A binder at this site has to pair with exposed strand backbone, cover hydrophobic side chains and accommodate the acidic and basic groups around them. The surface belongs to a type 1 fimbrial protein from Acinetobacter lanii, and the sequence shown may be just one domain of it.

Target sequence: MVLGISSSAFAATGTINFTGAVNSTTCAGSVSGGSSGSTNDTVTLPVVSKSDLAAANTTAGKTEFTINLTDGNGNKCVQVVEGANKFAVPYFEYDTGKVNTDGRLKNLQTGGASNVDIQLLNSTEDVIDIKLVGAAQQLSVSADNESYKYYAQYFATNTAGEGEVRGTVTYNIIYK

Starting minibinder, 69 residues: MYVIQLTEENKEKVRAELEPLKDKYGFEAEFEPNEINGKWLLFVEPPKDKKKSKRVYRIIVEVLRKVIQ

Predicted starting complex, target first:
């Protein structure tokens, strides 16, 4: 028998859809990581308690994910420009339909959790304000198919309501 | 490396704010046109040390907040 009346353990469930503005047939982007139920173009965040998001500026559900940029052979995408190798780097687009003025992803789920945004962090867990910075990534490079690591988490703008959280973000591929 | 997209108007303002900070904080900055949309890309290579890199990132964000409205 469950008598735990304070069991607000399942207050929010979040999903981020990634849309690439891919214009090259030689470089493909996919997403990996996230909680159970994630796909190569979605990241699922864990279910969190409403009490974990009870006050403004609280965060919960931090979840690692990776953006993979590979060519048809599974290697890093590269272009040679004036004799130098340039490597593909993802960067997030500021789209006001998807990103709020605080640089976080809006909850686009109709009838979903109130007062909850999705916040992205770079590989060193610094906040990515998508309005200001498209790819605040500290590169970690190896000899093989290195991917870009990020984190996503819920961000409460005030006491969160229960419900689903659905964010969408577009990333572009650039070469540097 | 950090990548920031800027308008042409903001590019020169950001360059002016960052230039005097490069040697002090040990980062490099390079501006390139974004061929796709006529805007500009700023690439910042921070120091390898994690703490110094985070400080550079905060400095960049503060500059962007000052310049971009």
């Amino acid at each position: 028998m469950v008598l735990g009346i304070s069991s607000s353990a399942f207050a929010a469930t979040g999903t981020i859809n990634f849309t690439g503005a891919v214009n090259s047939t030689t470089c493909a982007g996919s997403v990996s990581g996230g909680s159970s139920g994630s796909t190569n173009d979605t990241v699922t965040l864990p279910v969190v308690s409403k009490s974990d998001l009870a006050a403004a500026n609280t965060t919960a559900g931090k979840t690692e994910f990776t953006i993979n940029l590979t060519d048809g052979n599974g290697n890093k995408c590269v272009q040679v420009v004036e004799g130098a190798n340039k490597f593909a780097v993802p960067y997030f687009e500021y789209d006001t339909g998807k990103v709020n003025t605080d640089g976080r992803l809006k909850n686009l789920q109709t009838g979903g959790a109130s007062n909850v945004d999705i916040q992205l962090l770079n590989s060193t867990e610094d906040v990515i304000d998508i309005k200001l910075v498209g790819a605040a990534q500290q590169l970690s490079v190896s000899a093989d198919n290195e991917s870009y690591k990020y984190y996503a988490q819920y961000f409460a703008t005030n006491t969160a309501g229960e419900g689903e959280v659905r964010g969408t973000v577009t990333y572009n591929i650039i070469y540097k | 490396m950090y990548v920031i997209q800027l308008t042409e108007e903001n590019k020169e303002k950001v360059r002016a704010e960052l230039e005097p900070l490069k040697d002090k904080y040990g980062f490099e900055a390079e501006f390139e046109p974004n061929e796709i949309n006529g805007k500009w890309l700023l690439f910042v290579e921070p120091p390898k040390d994690k703490k110094k890199s985070k400080r550079v990132y905060r400095i960049i964000v503060e500059v962007l907040r000052k310049v971009i409205q």

All structures and binding outcomes here come from prediction, and none from measurement. The binder meets the target mainly through its three strands and second helix. Each mutant is made from, and compared with, the working design, meaning the highest-ranked sequence so far. Substitutions always refer to the binder.

## Mutant 1

What do E30P in strand 2 and F43R in strand 3 do together?

Predicted affinity falls sharply. In the starting design, E30 forms a salt bridge with target K176, while F43 rests against that lysine and target I174. The mutant cannot be placed reliably. Proline removes a negative charge and suits strands poorly, and arginine may repel the lysine, so either could be responsible. Neither is kept.

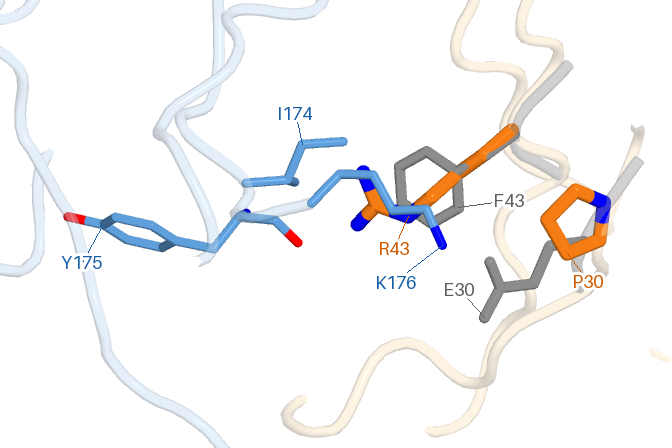
F43R and E30P overlaid on the earlier pose near target I174, Y175 and K176, with old side chains gray, new ones orange and target residues blue. Here and below, any dashes link polar atoms that lie close in one sampled model; some don't hold up in repeat predictions, and the text doesn't count them.

## Mutant 2

How does the binder fare with P46L in a loop and K50Q in helix 2?

It ranks lower, so the starting design stays. L46 reaches target Q138, where proline made no steady contact, and binder V3 gains target Y91. However, Q50 only grazes target T124, which K50 lay against, and binder K54 stops packing against target D126. The losses along the helix may outweigh the gains.

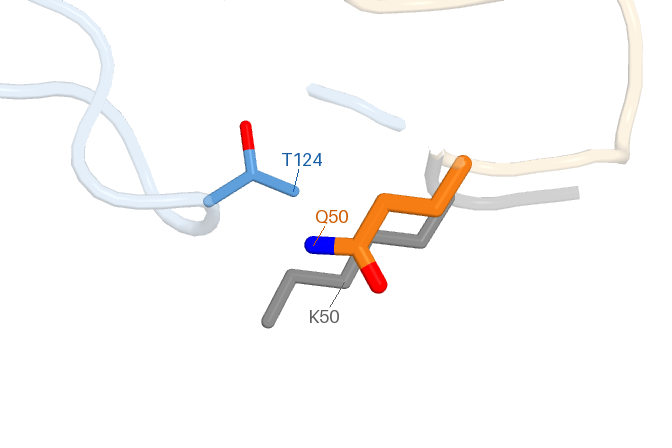
K50Q beside target T124.

## Mutant 3

What follows from Q5K in strand 1 and N10E in helix 1?

Predicted affinity rises, and both enter the working design. Like the glutamine, K5 packs against target Y91, now with a backbone hydrogen bond, and it adds a salt bridge to target E93. Binder V3 also gains contact with that tyrosine. Position 10 has no steady target contact before or after, so the new charge pair is the likelier explanation, though it is not tested alone.

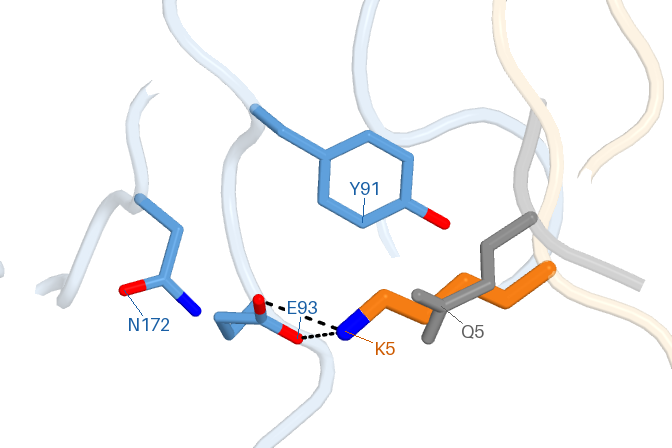
Q5K with target Y91, E93 and N172.

## Mutant 4

How does helix 2 take S53P and L64F?

The pair is expected to hurt badly and is dropped. In the working design, S53 touches target Q138 and L64 touches target L132, but the mutant yields no trustworthy complex. Proline lacks the backbone NH that a helix uses for hydrogen bonding, and phenylalanine may be too bulky for the leucine's place.

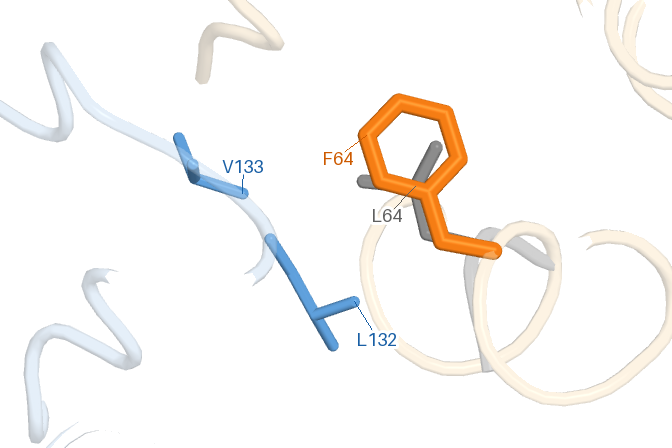
L64F overlaid on the earlier pose near target L132 and V133.

## Mutant 5

What if V3W in strand 1 accompanies L64V in helix 2?

The mutant ranks far lower, with no dependable pose, and is set aside. V3 normally sits against target Y91 and A135 while its backbone pairs with target G134 and A135. Tryptophan could crowd that pairing apart, and the shorter V64 might lose the leucine's contact with target L132.

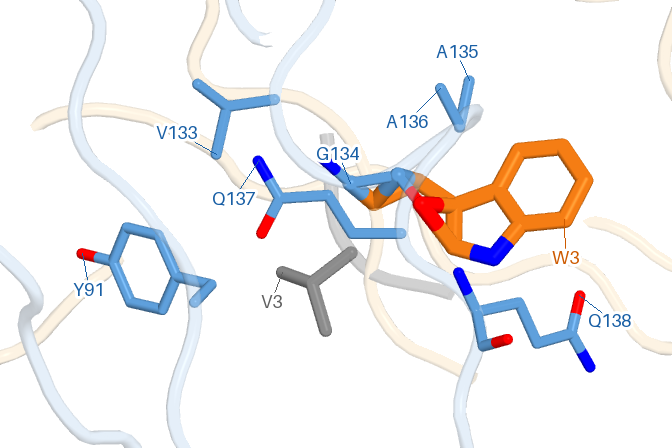
V3W with target Y91 and the stretch from V133 to Q138.

## Mutant 6

Where do V3I in strand 1 and I59V in helix 2 leave the design?

It ranks higher and becomes the working design. I3 retains the valine's backbone bonds and packing, and also reaches target V89 and I174, although binder M1 loses contact with target V89. Neither residue at position 59 steadily touches the target. Isoleucine's extra carbon plausibly fills hydrophobic space while preserving the beta branching that strands favor, but a contribution from I59V cannot be excluded.

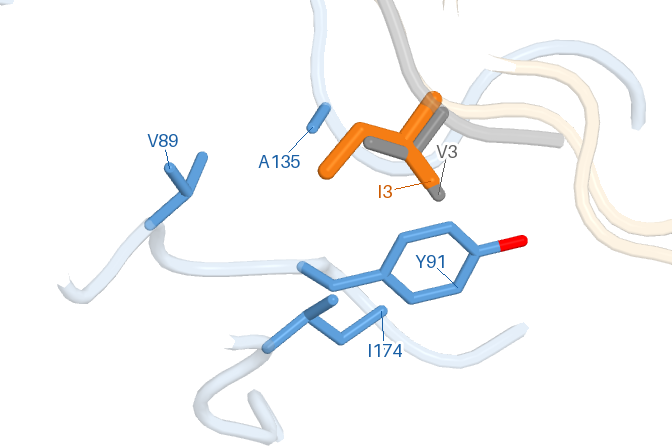
V3I among target V89, Y91, A135 and I174.

## Mutant 7

What is the effect of E32R in strand 2 with F43M in strand 3?

Predicted affinity drops steeply, and both are discarded. E32R replaces a salt bridge partner of target K176 with a like charge. F43M exchanges the flat ring covering target I174 and K176 for a flexible chain. The mutant's placement is uncertain, so repulsion and poorer packing remain inferences.

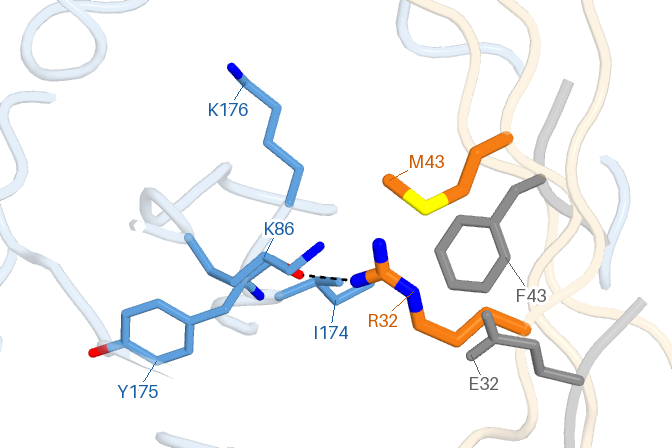
F43M and E32R near target K86, I174, Y175 and K176.

## Mutant 8

What happens when strand 1 carries Y2I and I4A?

Together they are expected to help, and both are carried forward. Y2 lay against target A136 and Q137, whereas I2 only brushes target V133, A135 and Q137. I4 packed against target V133, whereas A4 makes glancing contact with it and with target Y91 and L132. Binder K54 and Y57 also lose packing against target D126 and V133, respectively.

These thinner contacts do not explain the gain. Smaller side chains might let the strand settle more comfortably, but that is conjecture.

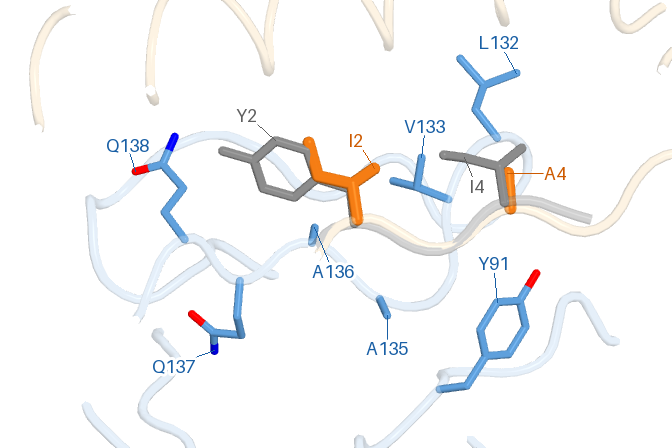
Y2I and I4A with target Y91, L132, V133 and A135 through Q138.

## Mutant 9

How do I3L and K5G, also in strand 1, compare?

They rank far below the working design, which stands. L3 keeps the backbone pairing and most of the isoleucine's packing but loses target V89, which binder M1 picks up. G5 keeps the backbone hydrogen bond to target Y91, yet gives up packing against its ring and the salt bridge to target E93. Backbone bonds alone thus appear insufficient, and glycine may also loosen the strand.

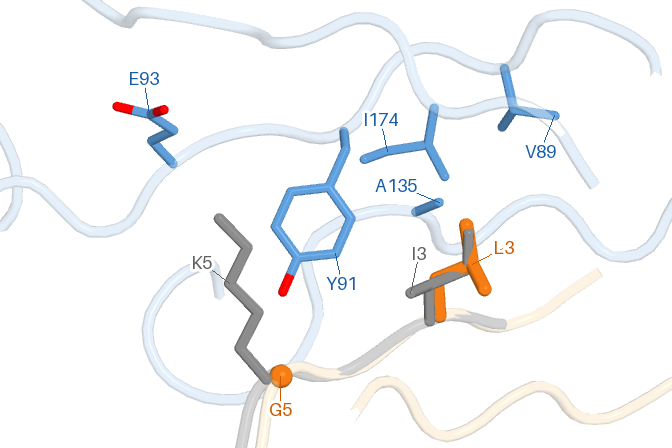
I3L and K5G with target V89, Y91, E93, A135 and I174.

## Mutant 10

What comes of I2A in strand 1 and E30D in strand 2?

Predicted affinity falls a long way, no reliable pose emerges, and neither is retained. I2 touches target V133, A135 and Q137 only lightly, but alanine might be too small to support the binder's own fold. Aspartate preserves the charge of E30, though its shorter reach could compromise the salt bridge to target K176.

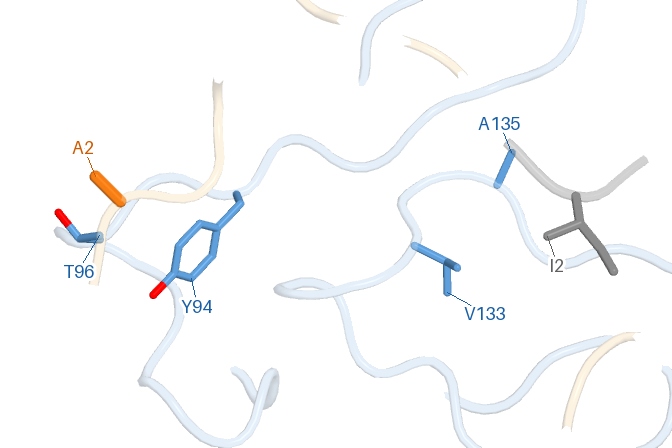
I2A overlaid on the earlier pose near target Y94, T96, V133 and A135.

## Mutant 11

Which way do E32N in strand 2 and L41M in strand 3 move the ranking?

It moves far down, leaving the working design unchanged. Neutral asparagine cannot reproduce the salt bridge from E32 to target K176, while L41 only skims target I174. The lost charge is a reasonable suspect, but the mutant has no convincing pose and the two effects cannot be separated.

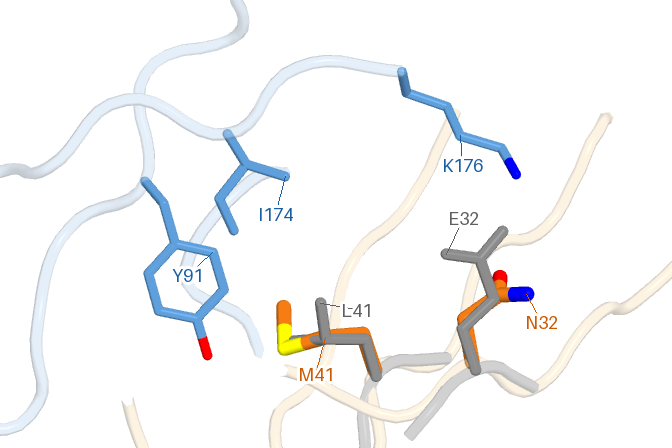
E32N and L41M near target Y91, I174 and K176.

## Mutant 12

How does the design respond to A4L in strand 1 and L41Y in strand 3?

It ranks much lower, and the pair is rejected. Where the old residues made only faint contact, L4 now packs against target V133 and Y41 against target I174. Binder K54 also gains packing with target T124 and D126. The added contacts leave the fall unexplained, a reminder that more contact need not mean higher predicted affinity.

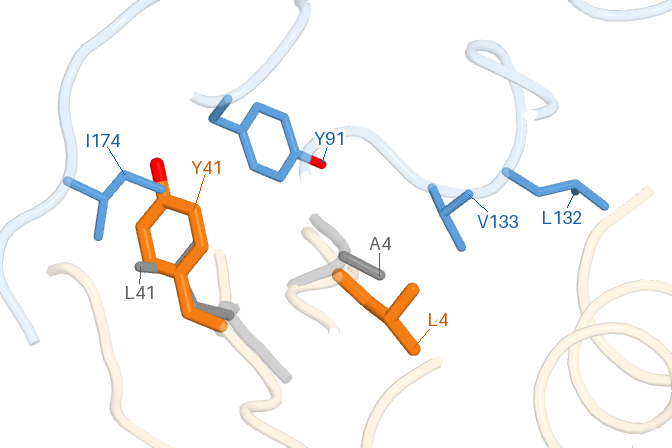
A4L and L41Y with target Y91, L132, V133 and I174.

## Mutant 13

What do K5Q in strand 1 and Y57F in helix 2 bring?

They bring a large fall in predicted affinity and are not adopted. Q5 only brushes target Y91 and E93, losing the lysine's salt bridge and backbone hydrogen bond. F57 still lies against target D126 and A136, but has no hydroxyl to bond with the backbone of target V127. Binder P46 also loses a contact with target Q138. Either missing polar anchor could matter.

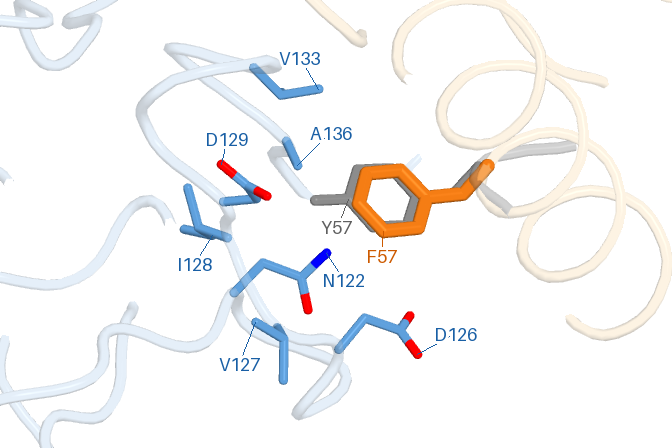
Y57F with target N122, D126 through D129, V133 and A136.

## Mutant 14

What about S53N and Y57I, both in helix 2?

This combination is expected to hurt greatly and is left behind. S53 lightly touched target Q138 and Y57 engaged target D126, V127 and A136, but neither replacement holds a steady contact. The binder shifts, losing hydrogen bonds from K54 to target T124 and from Q69 to target K131, along with the contact between P46 and target Q138. The tyrosine ring may help seat the whole helix.

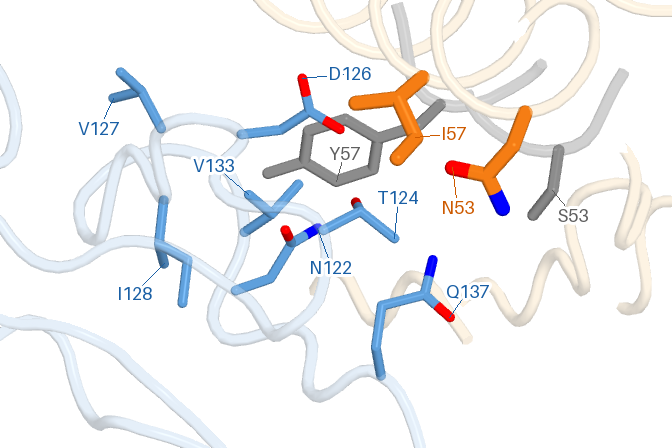
Y57I and S53N near target residues including T124, D126, V127 and Q137.

## Mutant 15

What results from I3Q in strand 1 and R65Y in helix 2?

The mutant ranks far lower and has no well-defined pose, so the working design remains. Glutamine would put a polar amide where I3 meets target V89, Y91, A135 and I174. R65 lies against target L132 and forms a salt bridge with target D129, which tyrosine cannot do. Both mismatches are plausible causes.

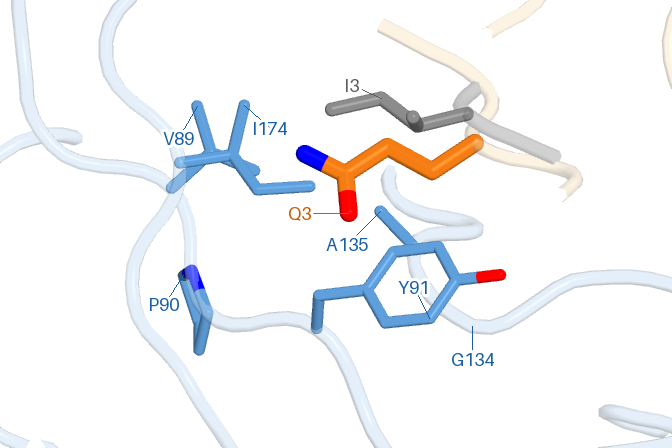
I3Q overlaid on the earlier pose near target V89, P90, Y91, G134, A135 and I174.

## The resulting design

The best design overall is mutant 8, carrying Y2I, V3I, I4A, Q5K, N10E and I59V. It ranks far above the start, and its interface is predicted with confidence.

Final sequence: MIIAKLTEEEKEKVRAELEPLKDKYGFEAEFEPNEINGKWLLFVEPPKDKKKSKRVYRVIVEVLRKVIQ

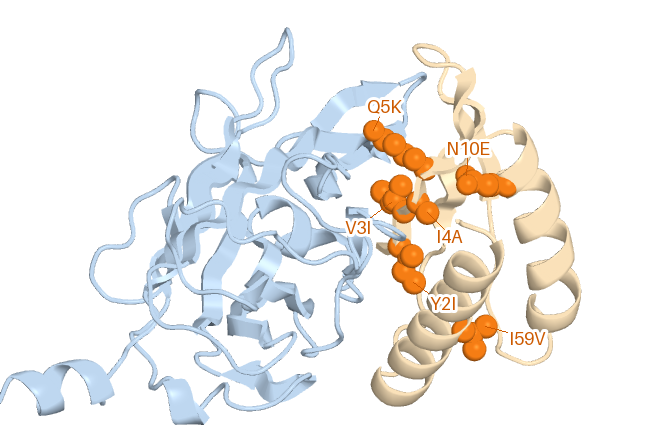
The final complex, with the target pale blue, the binder pale orange and side chains that differ from the start as orange spheres.

## What this target wants

Because substitutions come in pairs, preferences at single positions are inferred. The predictions favor a first strand that pairs with target G134, A135 and Q137 through binder positions 1 and 3. Isoleucine suits position 3, facing a hydrophobic patch, and lysine suits position 5, beside target Y91 and E93. Between them, a medium hydrophobic residue at 2 and a small one at 4 fare best.

On the other strands, the favored arrangement has glutamates at 30 and 32 around target K176, and phenylalanine at 43 against target I174. Along helix 2, it has basic residues at 54 and 65 for target D126 and D129, and tyrosine at 57 for the backbone of target V127. Binder L64 and I68 cover target L132.

The predictions argue against removing these charge pairs, placing proline in strand 2 or helix 2, putting a very large or polar residue at position 3, and enlarging positions 4 and 41 together.